A proline partway along a β-strand is the most distinctive residue of this site on the target, an LptE family protein from Sphingobacteriaceae. The strand offers backbone groups for hydrogen bonding, and nearby loops and a helix add hydrophobic side chains and a glutamate. The binder is a helical minibinder of 72 residues.

Target sequence: MKTVSIQFFENNSQLVVPYLSQQFTEALKERVRNQSRLSIVRSDADANFEGRITDYSIRPVAIQGNERAGLNRLTITVNVKYSNTLNPELNFEQAFQAFQEFSLSQSSIQSQEQKLIELINKQLTELIFNKAFANW

Starting binder: SKAEELLKEFVDKLEEAYEKDGFPNKRAVDIKAVDIKQKIVKENPEYAKDKDFVEKFQDAQEALRKEFMRRQ

Folding the sequences together gives this model.
């Protein structure tokens, strides 16, 4: 297998975070570039990633331990369809979810959000990469 | 109970924010909701670790988010 294509992951959650789709899609491409020998092409690849960002939510959480203030959790869910034309038994379509917890006691969500998304994208792309390539 | 009073305060304040400015999307609802909860938890810190109480806030937040989006 020499080539892979990665489609743009549209944001179905109707969020006002316009960069999320591009940032996630580029994070997935970057992981493939850095952790494989595959060439990324636009179409007719040996394997293909496509899907959607399906959820973006911020919710309070209660946790045990030495928490000094209330925590919140930003969760991002993506649905990924992976197709491998050379080895169709590796095909999958499933949801991947990751989260980061944060506090509003020191700063707003707006000031933290880009960093939180960056960290969540690292978690998501690791999960997706491992699912697609761990048994490769 | 105190927990019910705080939950009512949360619901009332989130409804008030909706009536004043509306919410353009689900993210805006969530951000305002957690801001309100932060103020409530600051004044009532024992509830930050109360799993049942936090779950009631999560349920109310979800219900109101759906309702606000339906109204728009």
């Amino acid at each position: 297998m020499k080539t892979v294509s990665i489609q743009f992951f549209e944001n179905n959650s109707q969020l006002v975070v316009p960069y999320l789709s591009q940032q996630f899609t580029e994070a997935l491409k970057e992981r493939v570039r850095n952790q494989s020998r595959l060439s990324i092409v636009r179409s007719d690849a040996d394997a293909n990633f496509e899907g959607r960002i399906t959820d973006y939510s911020i919710r309070p959480v209660a946790i045990q331990g030495n928490e000094r203030a209330g925590l919140n959790r930003l969760t991002i869910t993506v649905n990924v369809k992976y197709s491998n034309t050379l080895n169709p038994e590796l095909n999958f379509e499933q949801a991947f979810q990751a989260f980061q917890e944060f506090s509003l006691s020191q700063s707003s969500i707006q000031s933290q959000e880009q960093k939180l998304i960056e960290l969540i994208n690292k978690q998501l792309t690791e999960l997706i990469f491992n699912k697609a390539f761990a048994n490769w | 109970s105190k927990a019910e009073e705080l939950l009512k305060e949360f619901v009332d304040k989130l409804e008030e924010a909706y009536e004043k400015d509306g919410f353009p999307n689900k993210r805006a609802v969530d951000i305002k909701a957690v801001d309100i909860k932060q103020k409530i938890v600051k004044e009532n810190p024992e509830y930050a670790k109360d799993k049942d109480f936090v779950e009631k806030f999560q349920d109310a937040q979800e219900a109101l988010r759906k309702e606000f989006m339906r109204r728009q």

All structures and effects on binding described here come from computational prediction, with nothing measured at the bench.

At the outset, binder helices 2 and 4 lie against the target strand around I58 and that proline, P60. Each mutant is compared with the parent sequence, meaning the best design so far, and a substitution is carried forward only if it improves on that sequence.

## Q61R

The predicted effect of Q61R is negative. In the parent sequence, this helix 4 glutamine hydrogen-bonds to the backbone of target I58, whereas the arginine mutant has no reliable docked arrangement. A longer, charged side chain probably cannot reproduce that bond, and target R59 nearby may repel it.

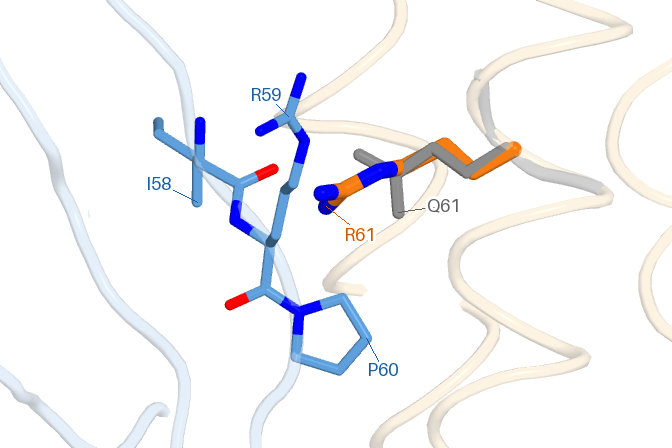
Q61R laid onto the parent's pose, with the old side chain in gray, the new one in orange and target I58, R59 and P60 in blue. Each close-up shows one of several predicted models, with close polar atoms joined by dashes; only those that persist from model to model count as bonds in the text.

## K51W

Computed binding goes down with K51W. The lysine, on helix 4, only grazes target A62, yet with tryptophan the binder's placement becomes uncertain. Losing so marginal a contact hardly explains this, though the bulky indole may be difficult to fit beside the target loop.

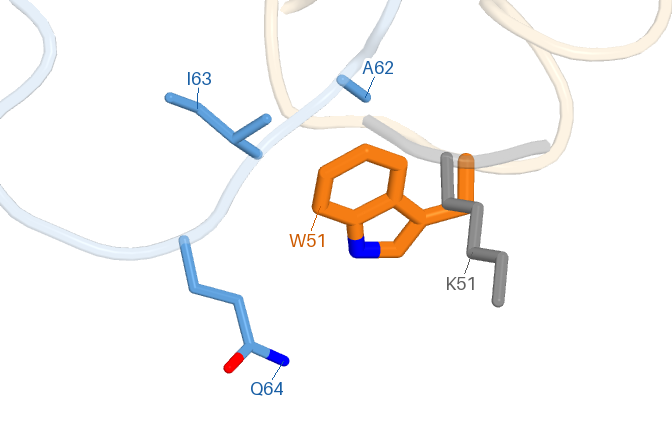
K51W superposed on the parent's pose, beside target A62, I63 and Q64.

## V34A

V34A leaves predicted binding about the same. The valine on helix 2 rests against target I58, N72 and L104, while alanine just brushes the last two. Binder K37 gains a hydrogen bond to target N72, which may offset the lost packing.

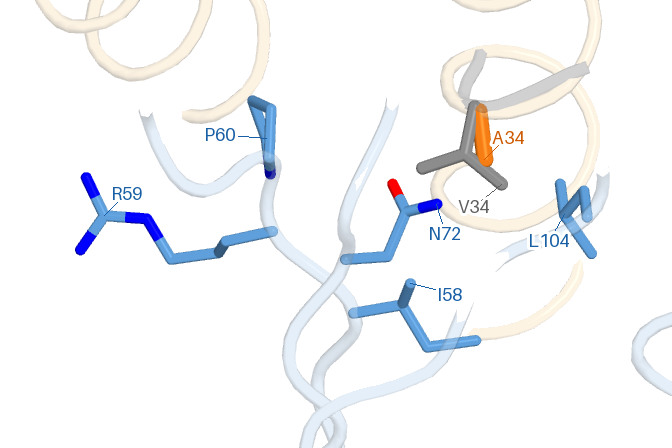
V34A among target I58, N72 and L104.

## R27K

R27K is predicted to diminish binding. The helix 2 arginine lies against target Y56 and forms a salt bridge with target E113. Lysine keeps the charge but yields no trustworthy complex, suggesting that the reach and flat guanidinium group of arginine matter too.

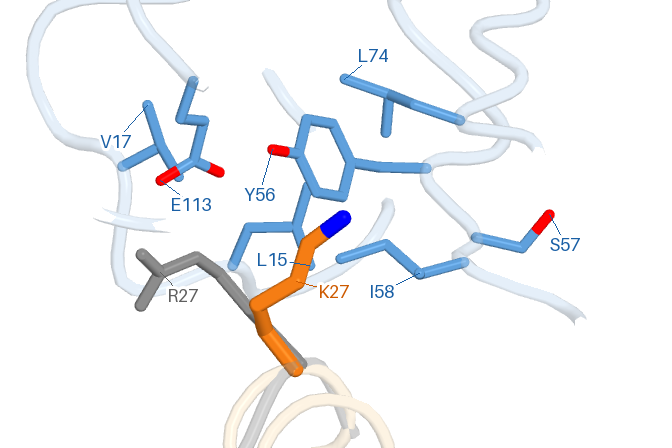
R27K overlaid on the parent's pose, near target L15, Y56 and E113.

## R27H

With R27H, the predicted effect is again negative. The model cannot settle on a placement, so nothing dependable replaces the contacts with target Y56 and E113. Histidine is flat, but it is short and mostly neutral, and probably cannot serve both partners.

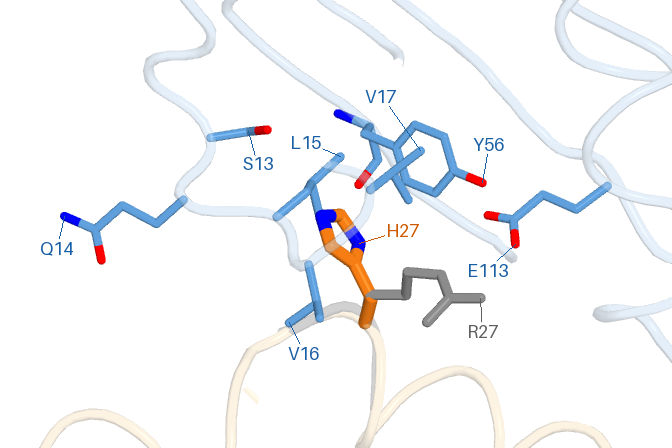
R27H set on the parent's pose, with target V16, Y56 and E113.

## V41Y

V41Y lowers computed binding. This helix 2 valine makes only glancing contact with target G70, and the tyrosine mutant does not dock convincingly. The ring might crowd the target loop, but the contacts do not establish a cause.

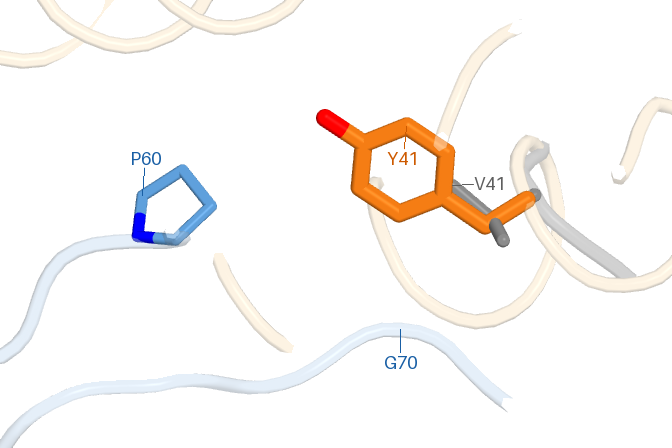
V41Y placed on the parent's pose, next to target P60 and G70.

## D30Y

D30Y has a negative predicted effect. From helix 2, the aspartate both touches target I58 and hydrogen-bonds to its backbone; with tyrosine, the binding mode is uncertain. A small carboxylate suits an exposed backbone amide, and a large ring would plausibly break the bond and hold the helix away from the strand.

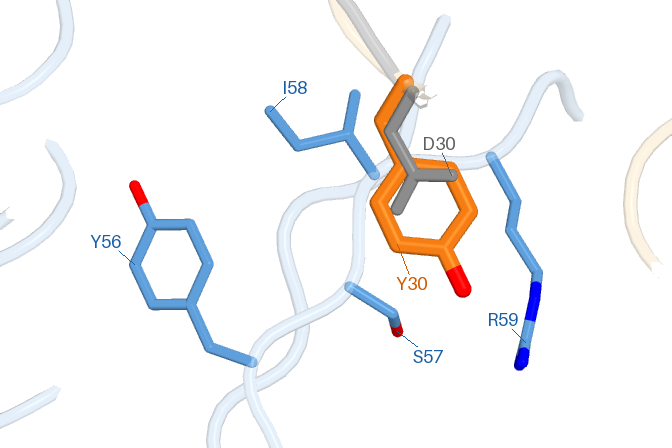
D30Y laid over the parent's pose, along target Y56 to R59.

## R27V

Computed binding also falls with R27V, and no reliable complex emerges. Valine cannot pair with target E113 and has little reach toward target Y56. Together with the lysine and histidine results, this suggests that the position needs arginine's combination of length, charge and shape.

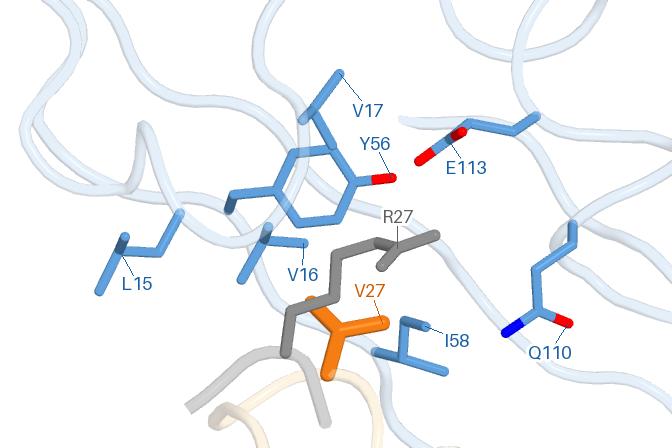
R27V with target V16, Y56, I58 and E113.

## V41A

V41A is expected to diminish binding. The parent's light touch on target G70 gives way to a poorly defined complex. Since both a larger and a smaller residue fare worse, valine may fit the local space or support the binder's own fold, although its target contact shows neither.

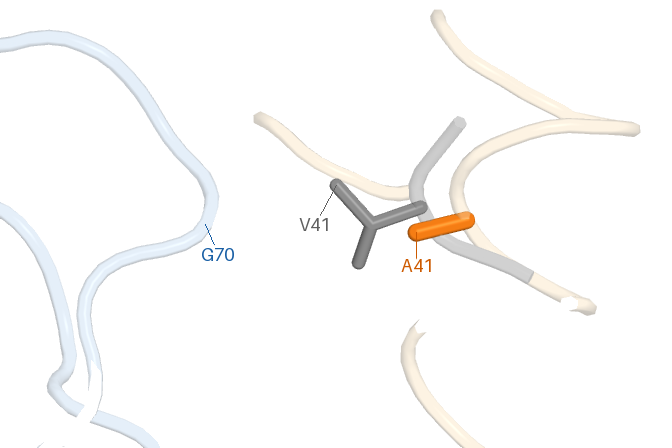
V41A opposite target G70.

## V34F

For V34F, the predicted effect is negative. Valine fits among target I58, N72 and L104, but the phenylalanine mutant cannot be placed with confidence. Given that alanine is tolerated, the likely explanation is a limit on side-chain size where helix 2 meets the target.

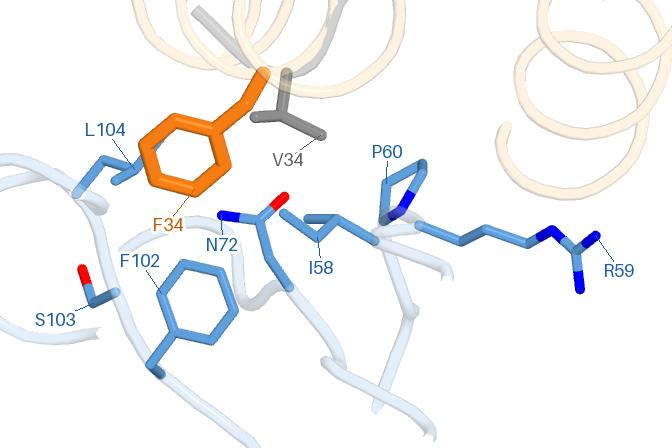
V34F superposed on the parent's pose, among target I58, N72, F102 and L104.

## K49Q

K49Q is essentially neutral for computed binding. The helix 3 lysine skims target A62, I63, G65 and N66, while glutamine settles against I63. Trading diffuse contact with this loop for more localized packing seems to be an even exchange, and lysine stays.

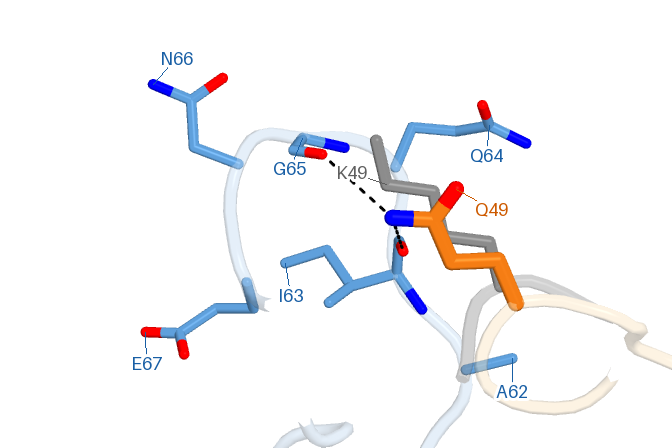
K49Q beside target residues A62 to E67.

## Q38D

Q38D is predicted to boost binding greatly. The helix 2 glutamine leans on target L104, whereas the shorter aspartate hydrogen-bonds to target N72. Binder K37 also gains a hydrogen bond to that asparagine, and binder V34 loses its packing against target L104.

The asparagine amide is a good partner for a carboxylate, so a better polar fit may underlie the gain. The bond from K37 is unlikely to suffice, since it also appears in the neutral V34A mutant. Q38D is carried forward in the new parent sequence.

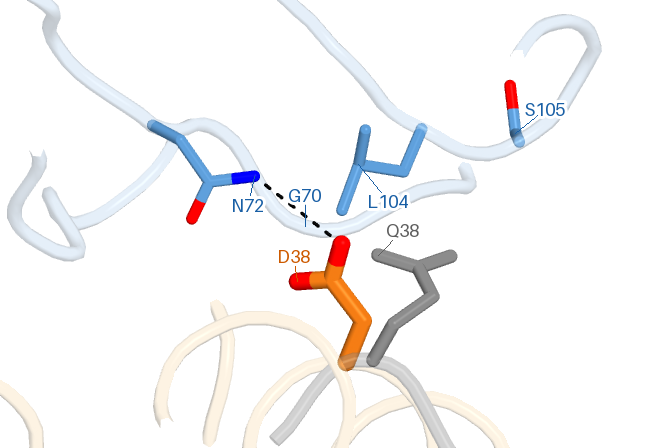
Q38D with target G70, N72, L104 and S105.

## K37Y

Computed binding goes up sharply when K37Y is added. The helix 2 lysine lies against target P60 and hydrogen-bonds to target N72 and the backbone of target L71. Tyrosine keeps only the proline contact. Meanwhile, binder D38 exchanges its bond to target N72 for packing against target L104, and binder Q58 no longer packs against the proline.

Aromatic rings pack well on proline, and this may outweigh the lost hydrogen bonds while avoiding the cost of partly burying a charge. The aspartate's bond to the asparagine is evidently dispensable in this background. The parent sequence becomes Q38D+K37Y.

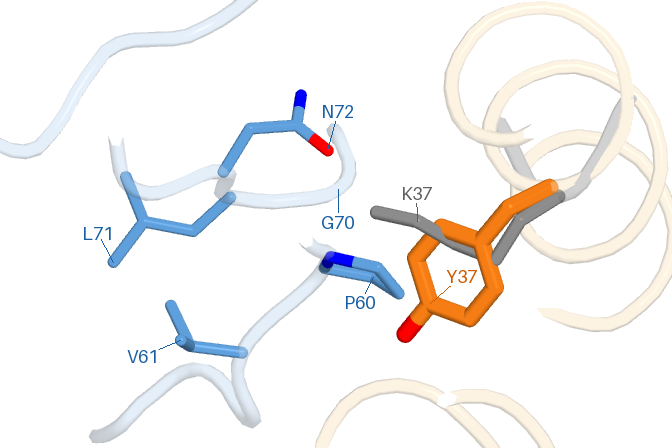
K37Y alongside target P60, L71 and N72.

## A48S

A48S makes no appreciable difference to predicted binding. At this helix 3 position, both residues sit against target I63 and form a backbone-to-backbone hydrogen bond with it. That bond needs no particular side chain, and the added hydroxyl finds no new target partner, so the tie is unsurprising.

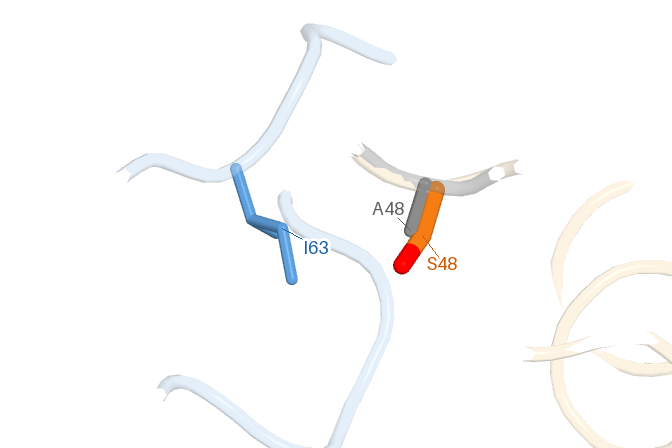
A48S next to target I63.

## E62Y

Computed binding holds steady with E62Y. The helix 4 glutamate forms a salt bridge with target R59, while tyrosine makes no lasting contact with the target. The bridge therefore seems to contribute little, as is common for ion pairs exposed to water. The parent sequence keeps its glutamate.

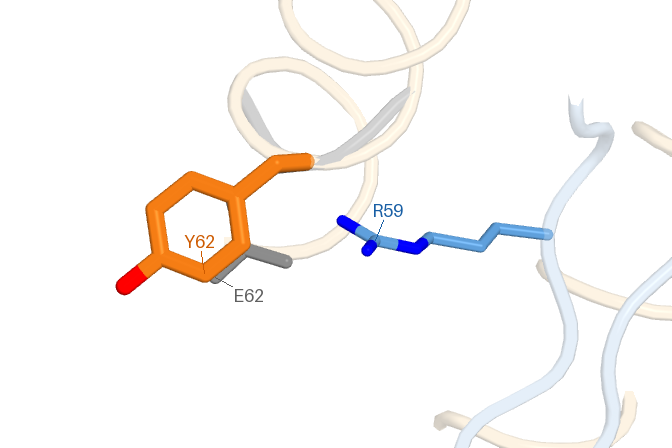
E62Y near target R59.

## Y37F

The predicted effect of Y37F is neutral. Phenylalanine rests on target P60 as tyrosine does; elsewhere, binder K49 gains packing against target G65 and binder V54 loses it against the proline. The hydroxyl appears unnecessary, which supports the ring as the useful feature at this helix 2 position. Tyrosine is retained.

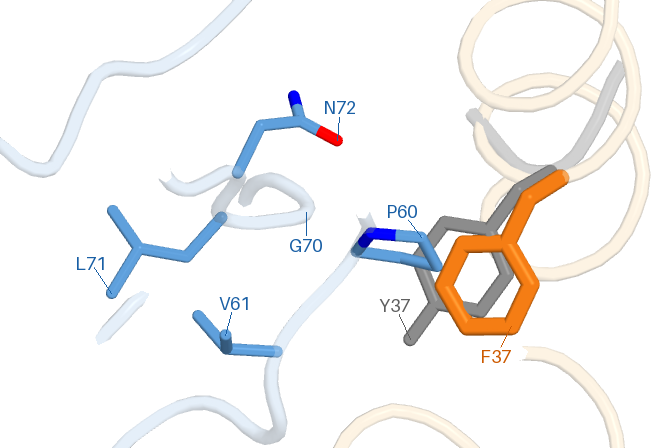
Y37F with target P60, V61 and N72.

## V54Y

V54Y is predicted to diminish binding severely. On helix 4, tyrosine preserves the valine's packing against target P60, V61 and A62 and adds a hydrogen bond to the proline's backbone. However, binder Q58 loses its own bond to that backbone, and binder D38 comes away from target L104. Binder K26 and M69 pick up contacts with target Q14.

Such scattered changes suggest that the larger ring shifts the whole binder into a less favorable seating, even as it creates new contacts.

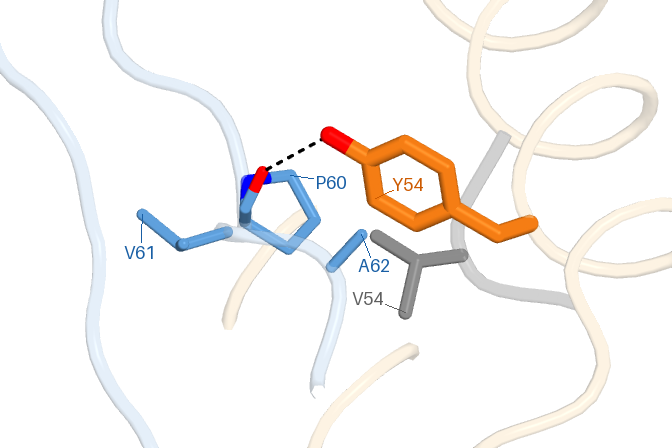
V54Y against target P60, V61 and A62.

## Q58K

With Q58K, computed binding is about unchanged. This helix 4 position gives up its hydrogen bond to the backbone of target P60 and instead lies along target R59 and P60. Binder K26 gains a backbone hydrogen bond with target Q14 and packing against target Q14 and L15, while binder R27 leaves target V16.

The gains and losses may cancel. The result also suggests that losing the glutamine's bond cannot alone explain the drop with V54Y. The substitution is not kept.

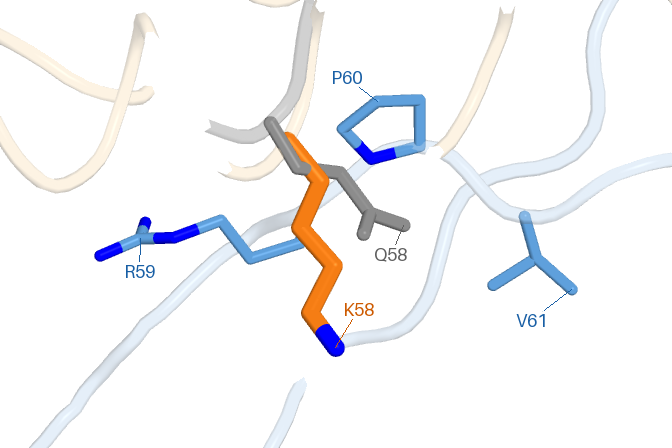
Q58K beside target R59, P60 and V61.

## What the target wants from a binder

The best design overall is Q38D+K37Y, which has a confidently modelled interface and is predicted to bind far better than the starting sequence.

Final binder: SKAEELLKEFVDKLEEAYEKDGFPNKRAVDIKAVDIYDKIVKENPEYAKDKDFVEKFQDAQEALRKEFMRRQ

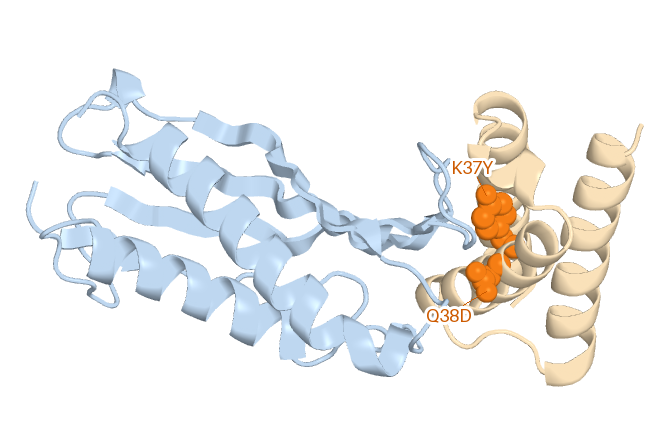
The whole final complex, with the target in pale blue, the binder in pale orange and the Q38D+K37Y side chains as orange spheres.

The predictions favor a binder whose helix 2 carries much of the interface. They call for an aromatic ring at position 37 against target P60, with tyrosine and phenylalanine about equal, and aspartate over glutamine at 38, near target N72 and L104. Arginine is preferred at 27, where it engages target Y56 and E113. Binder D30 and Q61 hydrogen-bond to the backbone of target I58 and appear worth keeping, though each is compared with only one alternative.

Around these positions, the predictions favor compact side chains: valine or alanine at binder position 34, and valine at 41 and 54. Positions 48, 49, 58 and 62 tolerate the substitutions tried without benefiting from them. The changes to avoid are replacing R27, putting arginine at 61, trimming V41 to alanine, and introducing large aromatic rings at 30, 34, 41, 51 or 54.